# Side-chain substitutions in a nanobody against a Lithospermum erythrorhizon proteinase inhibitor

The target, a proteinase inhibitor from Lithospermum erythrorhizon, has the sequence: MASSCPGRGKKLWPELLGVDGKDAARMIENQNKMVDAIIVDKDDGLVQNFDCNRVWVKVDKHGIVAEVPRVG

The binder, a nanobody (VHH), starts from the sequence: QVQLQESGGGLVQPGGSLRLSCTASESLSDVWKYGWYRQISGKERELVARIRFFGNQTDYSDSVKGRFTITRDNTKNTVYLQMNSLKRGDTAVYYCNAIELRTRFSYEIWGQGTQVTVSS

Structure prediction before any mutation:
């Protein structure tokens, strides 16, 4: 039951770790036009559904990407 | 609480046109983008069109490119989706959303949805 999103472009952004969350969100949406990048606190309790149209941009208290963004 | 209200849905013949509207209950001073999504019965919600805060930068899904146009009227806090050359496959509930960036986190706002039915 892997949460595959076939044919939907780039799904993982390891290069954005440590980048400002706002900048990361812009880059993600520019590189994959089918997703929305949603900036959230890395420690926040998130909905547990999977969404092929969403990329969580999890940031620390300074607004810096703290986890590799990925589709889901 | 900010709310989005969609209107303009309804029944239309294949090849016809509709214009959807999405009005915010108050000005969204830090709106990052507006978008239209649809959910075809039995399928996942999918992006249809979006307009980013860089002004005229718009994106469309491949399935609607050339047929649908998203526009924004900031004086009315309203986003439109002009839908032309409608096909039966466009039948869906259409939702608008806005994403506002407050401090360092996104604040996502969704409408209730409006039904579009394309039927001969």
């Amino acid at each position: 039951m892997a949460s595959s999103c076939p044919g939907r472009g780039k799904k993982l952004w390891p290069e954005l770790l440590g980048v400002d969350g706002k900048d990361a969100a812009r880059m993600i949406e520019n590189q994959n036009k089918m997703v929305d990048a949603i900036i959230v606190d890395k420690d926040d309790g998130l909905v547990q559904n999977f969404d092929c149209n969403r990329v969580w941009v999890k940031v620390d208290k300074h607004g810096i990407v703290a986890e590799v963004p990925r589709v889901g | 609480q900010v709310q989005l209200q969609e209107s303009g849905g309804g029944l239309v013949q294949p090849g016809g046109s509709l214009r959807l509207s999405c009005t915010a209950s108050e000005s969204l001073s830090d709106v990052w983008k507006y978008g239209w999504y649809r959910q075809i019965s039995g399928k996942e919600r999918e992006l249809v069109a979006r307009i980013r805060f860089f002004g005229n930068q718009t994106d469309y899904s491949d399935s609607v490119k050339g047929r649908f146009t998203i526009t924004r009227d900031n004086t009315k806090n309203t986003v439109y989706l002009q839908m032309n050359s409608l096909k039966r496959g466009d039948t869906a509930v259409y939702y608008c959303n806005a994403i506002e960036l407050r401090t360092r986190f996104s604040y996502e706002i969704w409408g209730q949805g409006t039904q579009v039915t394309v039927s001969s």

The site on the target comprises a helical face from K22 to N30, a loop through N32, K33 and V35, and a strand from D36 to D41, together with N53, V59, D60, K61 and G63. Numbering is sequential along each chain and follows no antibody scheme.

All complexes described here are models, and all outcomes are computed rather than measured. Each step alters the best design so far, called the parent. The starting nanobody has no reliably modelled binding mode.

## Step 1: S106Y

S106Y places a large aromatic ring in CDR3, where the serine has no assignable contacts. Relative to the parent, predicted affinity decreases. The variant also lacks a dependable pose, so the models offer no structural explanation.

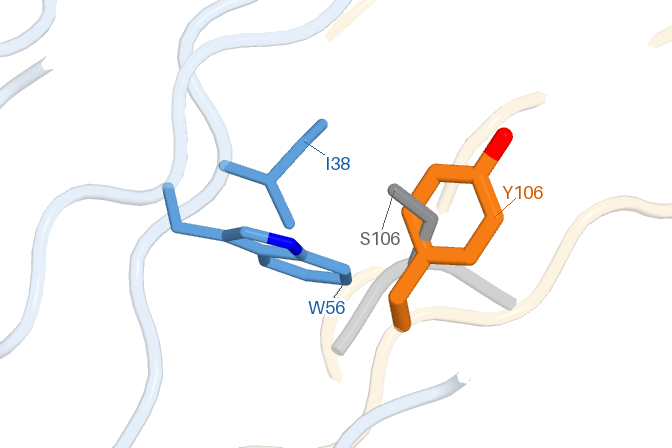
S106Y near target I38 and W56, with the old binder laid onto the new pose, the old side chain gray, the new one orange and target residues blue. These views use one predicted model apiece and draw its polar contacts as dashes; the description keeps to bonds found in a majority of the models.

## Step 2: R50K

R50K exchanges one positive side chain for another in CDR2, at a position whose partners are undefined in the parent. Under this substitution, predicted affinity holds steady. The pose remains uncertain and the arginine is kept, although the tie suggests that either basic residue serves in this background.

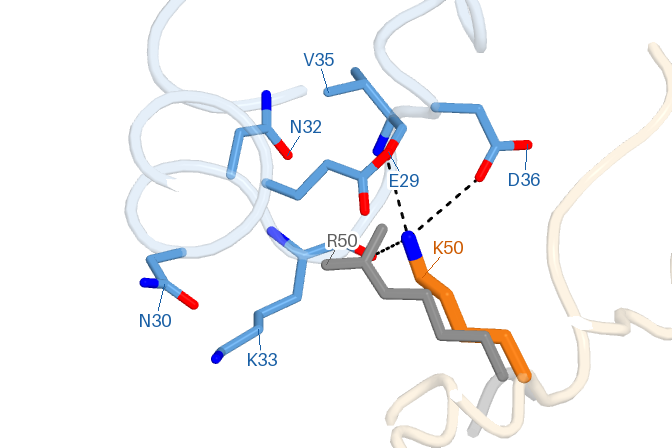
R50K beside target E29, K33, V35 and D36.

## Step 3: R50Y

R50Y replaces the same arginine, still without known contacts, with a neutral ring. The prediction here is for worse binding. No reliable pose emerges, but the contrast with lysine suggests that positive charge or a slender shape matters at this position.

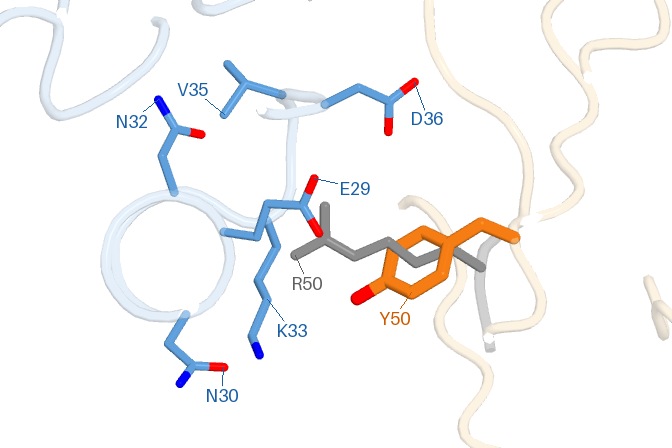
R50Y beside target E29, K33, V35 and D36.

## Step 4: T103Y

T103Y enlarges a CDR3 threonine for which no partner can be identified. With this change, the parent is expected to be matched as a binder. The complex is still unresolved, and the tyrosine is not retained.

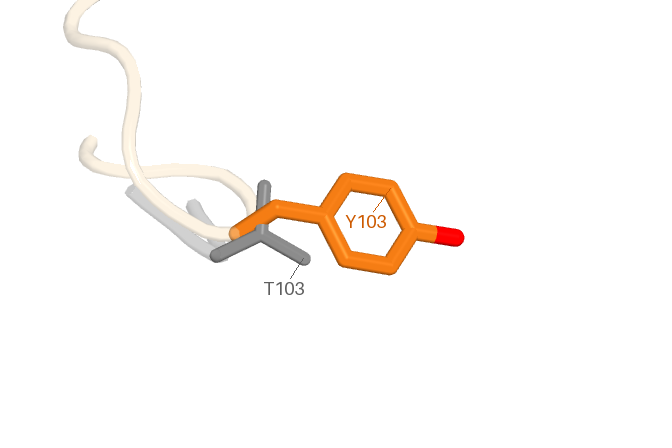
T103Y, with no target residue close enough to be drawn.

## Step 5: W32F

W32F reduces a CDR1 tryptophan, also without defined contacts, to a smaller ring. It is a predicted loss for binding. The missing ring area or hydrogen-bond donor could be responsible, but neither design is placed firmly enough to tell.

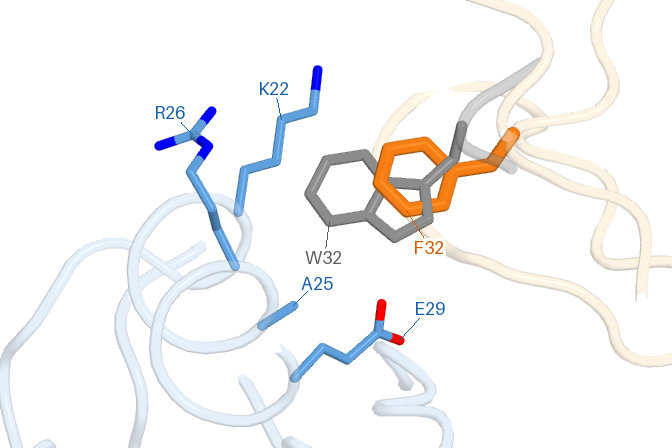
W32F beside target K22, A25, R26 and E29.

## Step 6: S106M

S106M gives the CDR3 serine, whose contacts are unknown, a long and flexible nonpolar replacement. Following this substitution, the nanobody is predicted to bind more strongly, and the variant becomes the parent.

A well-defined complex now appears. Binder M106 lies against target I38 and I39, and its backbone hydrogen-bonds to that of I39. The methionine probably fits this hydrophobic stretch closely enough to hold CDR3 against the target strand.

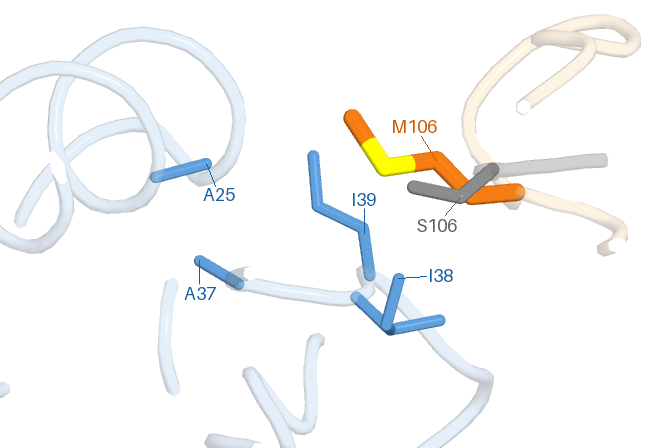
S106M beside target A25, A37, I38 and I39.

## Step 7: M106G

M106G removes the side chain that rests on target I38 and I39. Computed affinity decreases sharply against the parent, and the defined pose disappears. Glycine could in principle make the same backbone hydrogen bond, so the loss probably reflects missing nonpolar contact, perhaps compounded by a looser loop.

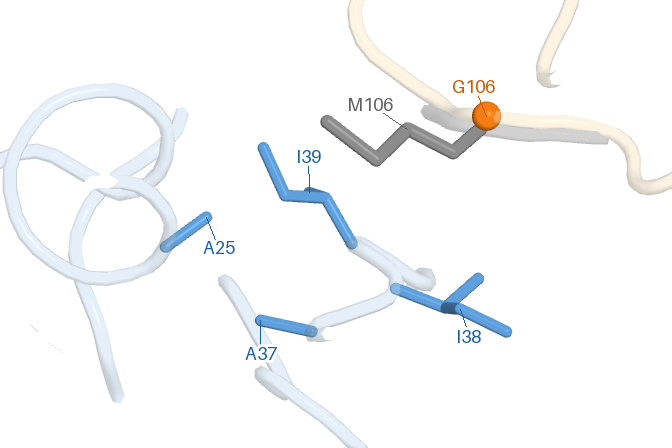
M106G beside target A25, A37, I38 and I39.

## Step 8: D59Y

Binder D59, in CDR2, lies against target K33 and forms a salt bridge with it. Under D59Y, predicted affinity holds steady, and the parent stays.

The tyrosine contacts target K33 and M34, while binder W32 gains packing on target A25 and a hydrogen bond to E29. Binder R50 loses its packing and backbone-directed hydrogen bond to target E29, and binder R45 its backbone hydrogen bond to target N53. These gains and losses appear to cancel.

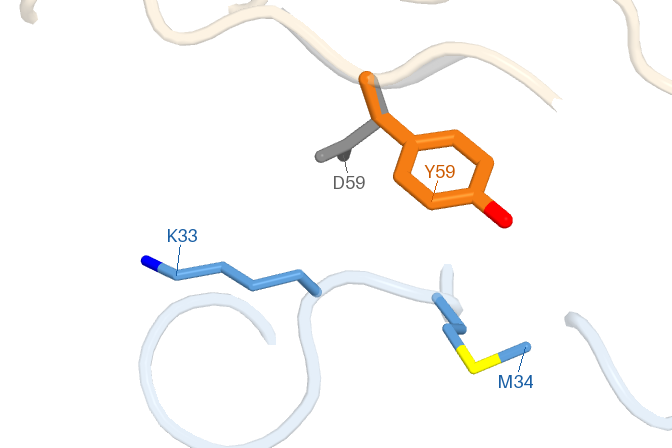
D59Y beside target K33 and M34, with the old binder laid onto the new pose.

## Step 9: R50W

In the current parent, binder R50 forms salt bridges with target E29 and D36, packs against E29, and hydrogen-bonds to the backbones of E29 and V35. R50W is predicted to be far worse, and the variant has no dependable pose. Together with the tolerated lysine and the unfavorable tyrosine, this suggests that the acidic patch needs a flexible cation and accommodates aromatic rings poorly at position 50.

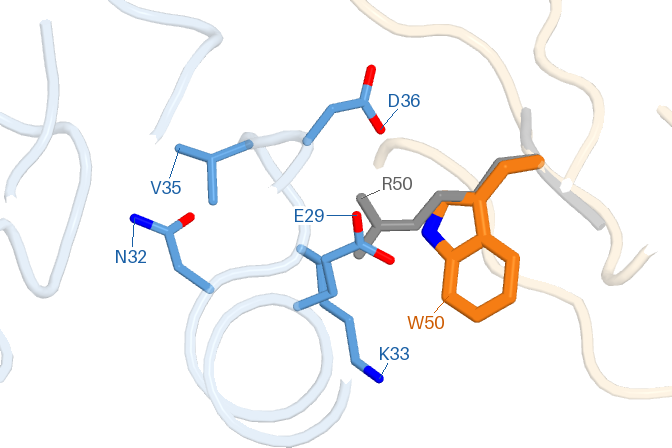
R50W beside target E29, V35 and D36, with the variant laid onto the earlier design's pose.

## Step 10: I99F

I99F makes an aromatic residue of a CDR3 isoleucine that touches target I38. The variant is expected to match the parent, which is kept. Phenylalanine still meets target I38, and binder F54 gains contact with target R26, but binder E108 loses contact with I38. The larger side chain seems to redistribute packing without net benefit.

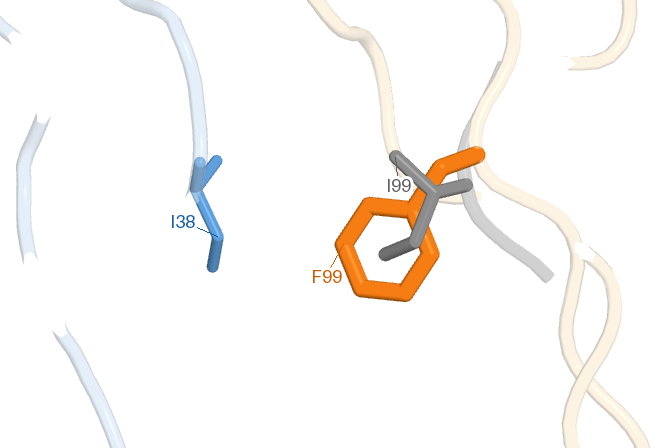
I99F beside target I38.

## Step 11: I99W

I99W puts a still larger ring in place of the isoleucine contacting target I38. It is binding-neutral in the prediction and is not carried forward.

Tryptophan keeps the I38 contact. Binder D30 gains a salt bridge to target K22, and binder W32 engages target A25 and E29. Against this, binder K33 loses packing on target E29, and the hydrogen bonds from binder Y37 and R45 to target D36 and N53, respectively, disappear. Position 99 apparently accepts hydrophobic residues of quite different sizes.

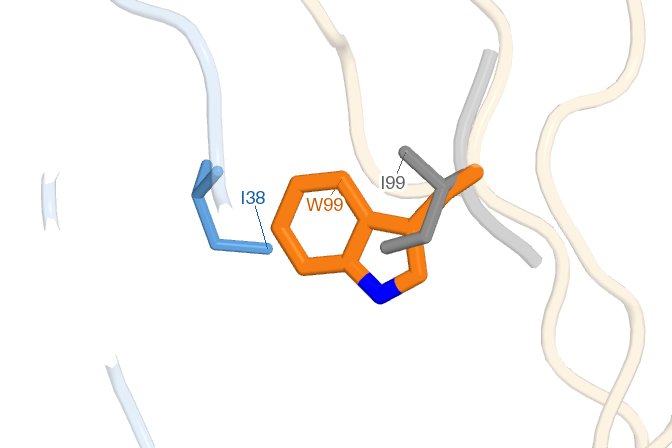
I99W beside target I38.

## Step 12: M106I

M106I substitutes a branched hydrophobic residue for the methionine that packs against target I38 and I39 and bonds to the I39 backbone. The nanobody is then predicted to bind far more weakly, with no settled pose. Hydrophobicity alone is apparently insufficient: isoleucine is shorter and branches next to the backbone, which may prevent the fit that methionine achieves.

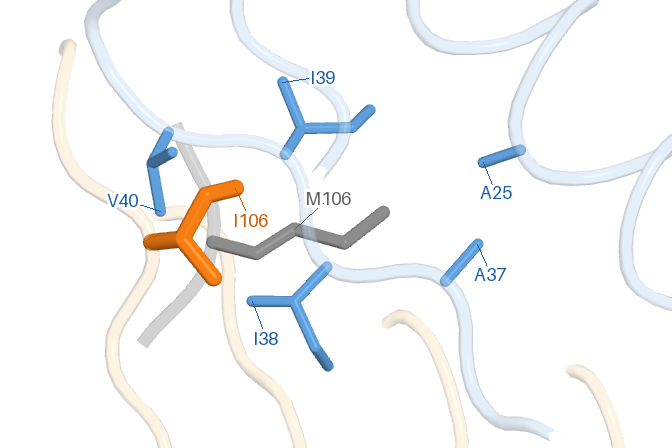
M106I beside target A37, I38, I39 and V40, with the variant laid onto the earlier design's pose.

## Step 13: F105I

Binder F105, in CDR3, rests on target V40, D41 and V59. Following F105I, predicted affinity increases greatly, and the variant becomes the parent.

Isoleucine keeps the contacts with target V40 and D41 but gives up V59, and framework residue Y37 of the binder gains packing on target D36. These small differences do not explain so large a gain. One possibility is that a compact, β-branched residue favors an extended backbone and seats CDR3 better along the target strand.

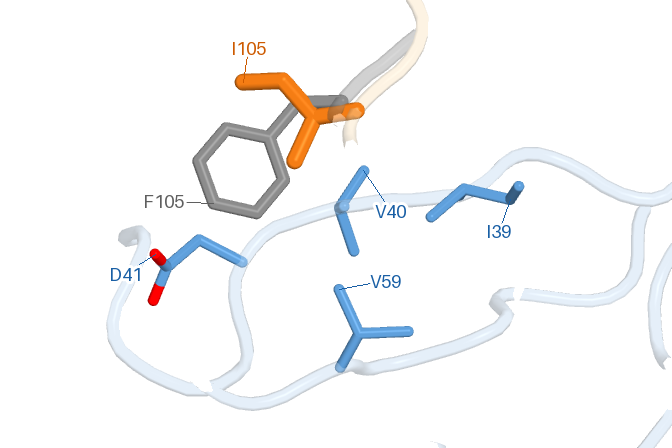
F105I beside target I39, V40, D41 and V59.

## Step 14: M106Y

M106Y introduces a ring beside the new I105, replacing the methionine that engages target I38 and I39. Under this substitution, predicted affinity goes down steeply and the binding mode becomes uncertain. Tyrosine is probably too broad and rigid for the space that methionine occupies.

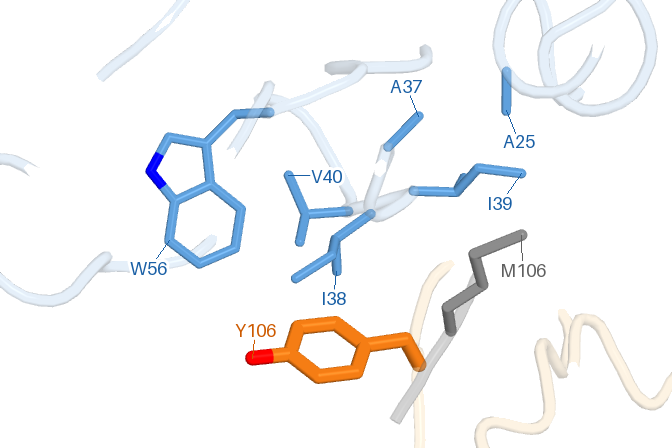
M106Y beside target A25, I38, I39 and W56.

## Step 15: R52Y

Binder R52, in CDR2, forms a salt bridge with target E29 and a hydrogen bond with N30, but also lies near the like charge of target K33. For R52Y the prediction is far better binding, and this design becomes the parent.

Tyrosine both hydrogen-bonds to target E29 and packs against it. Binder Q57 takes up a hydrogen bond to target N30, while binder K33 loses packing on target D36. The likely advantage is that a neutral ring keeps E29 engaged, and covers its side chain, without repelling the target lysine.

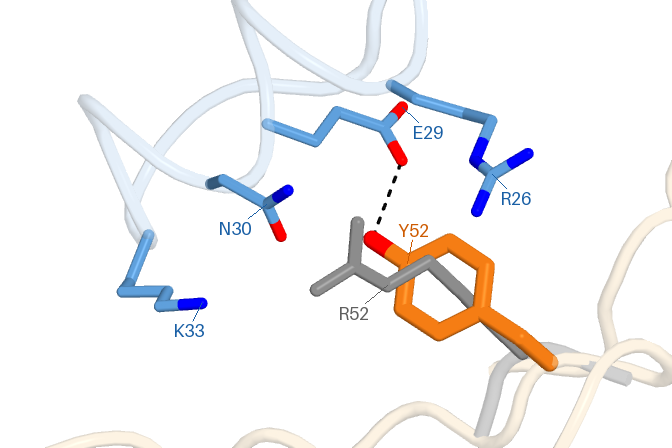
R52Y beside target R26, E29, N30 and K33.

## Step 16: R104G

Binder R104, in CDR3, makes a salt bridge with target D41, hydrogen-bonds to the backbones of D60 and K61, and lies against K61 and G63. With R104G, the parent is nevertheless expected to be matched, and the arginine stays.

Glycine only grazes target I39 and V59, so the contacts do not account for the tie. The arginine's interactions may barely repay the cost of ordering a long side chain and stripping away its water.

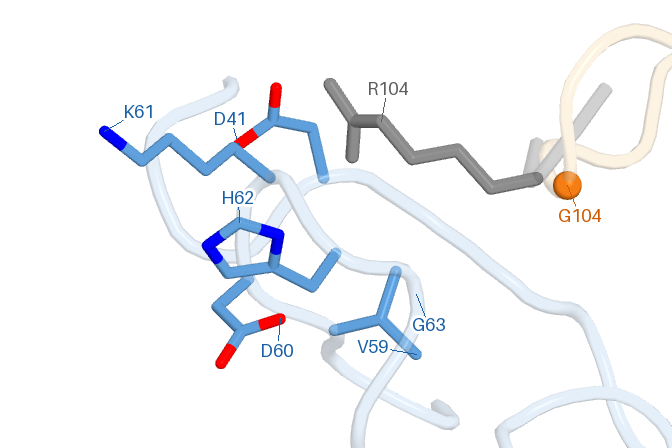
R104G beside target D41, V59, D60, K61 and G63.

## Step 17: Y52S

Y52S keeps a hydroxyl but removes the ring of the tyrosine that packs against and hydrogen-bonds to target E29. It is a predicted loss for binding.

Serine makes no persistent contact with the target, and new packing of binder K33 on target E29 does not compensate. Since serine is also uncharged, tyrosine's value probably includes its reach and surface as well as relief of repulsion.

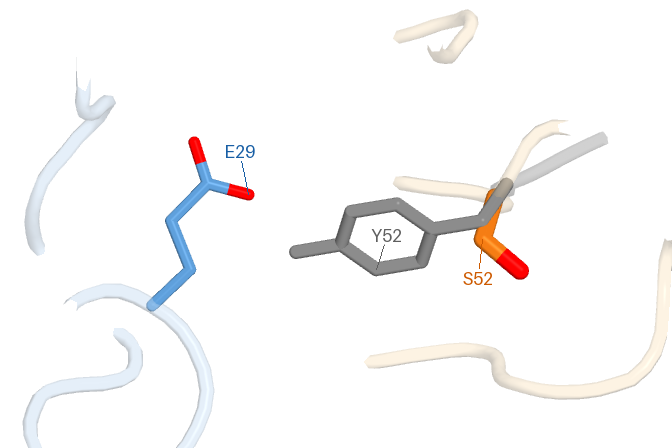
Y52S beside target E29.

## Step 18: D30N

D30N neutralizes a CDR1 aspartate that has no lasting contact with the target. The nanobody is predicted to bind as strongly as before, and the parent is unchanged. Asparagine likewise finds no stable partner, consistent with a position at the margin of the interface.

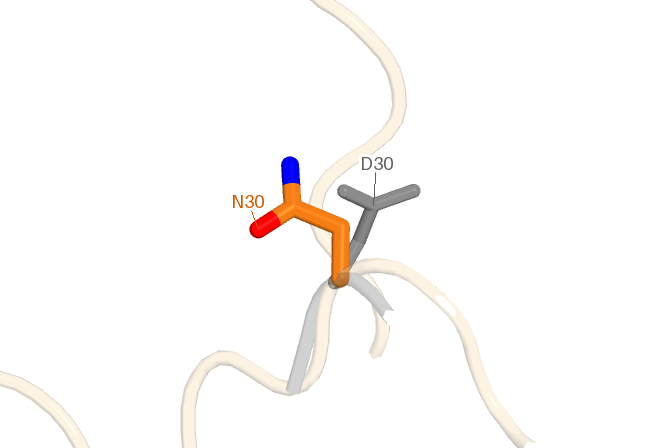
D30N, with no target residue close enough to be drawn.

## Step 19: M106Y

M106Y is now made in the parent carrying both I105 and Y52, where the methionine still packs against target I38 and I39 and bonds to the I39 backbone. Predicted affinity decreases sharply, and no reliable pose remains. The improved CDR2 evidently cannot offset a poor fit at the target strand.

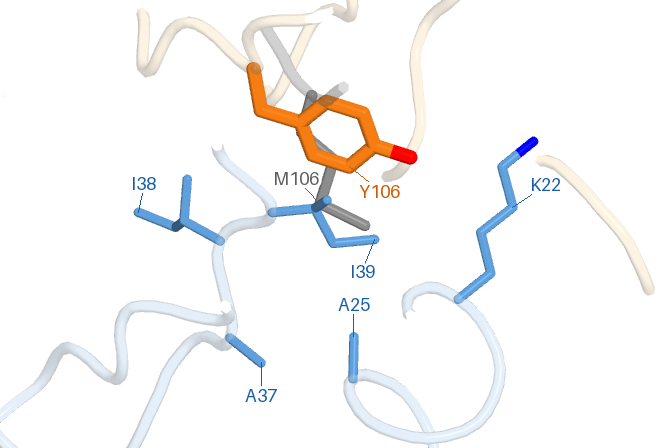
M106Y beside target K22, A25, I38 and I39.

## The resulting design

The best design overall carries R52Y/F105I/S106M. It is predicted to bind far better than the starting nanobody, and its interface is modelled with confidence.

Its sequence is: QVQLQESGGGLVQPGGSLRLSCTASESLSDVWKYGWYRQISGKERELVARIYFFGNQTDYSDSVKGRFTITRDNTKNTVYLQMNSLKRGDTAVYYCNAIELRTRIMYEIWGQGTQVTVSS

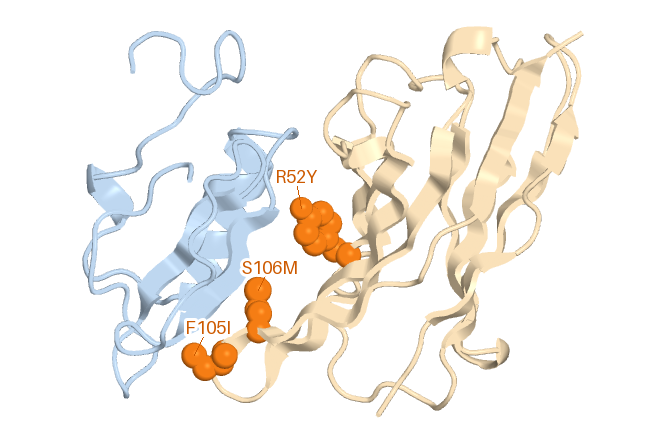
The whole final complex, with the target pale blue, the binder pale orange and the side chains that differ from the start as orange spheres.

## What the target favors in a binder

Along the target strand, the predictions favor methionine at binder position 106, packed against target I38 and I39 with a backbone hydrogen bond to I39. Serine, glycine, isoleucine and tyrosine all fare worse there. At binder position 105, compact isoleucine is much preferred to phenylalanine against target V40 and D41.

Around target E29 and D36, the predictions favor a flexible positive residue at binder position 50, with lysine tested only in the starting design. Binder K33 adds salt bridges to these acids, and binder Y37 hydrogen-bonds to D36, though neither was varied. Position 52, closer to target K33, is best served by tyrosine, which is neutral and long enough to reach E29. On the helix, binder W32 lies against target K22 and R26, and phenylalanine was a poorer choice in the starting design.

Binder positions 30, 59, 99, 103 and 104 tolerate the substitutions tried without predicted gain, even where a salt bridge is lost. The models argue against aromatic rings at 50 and 106, phenylalanine at 105, arginine or a short side chain at 52 and, above all, giving up M106.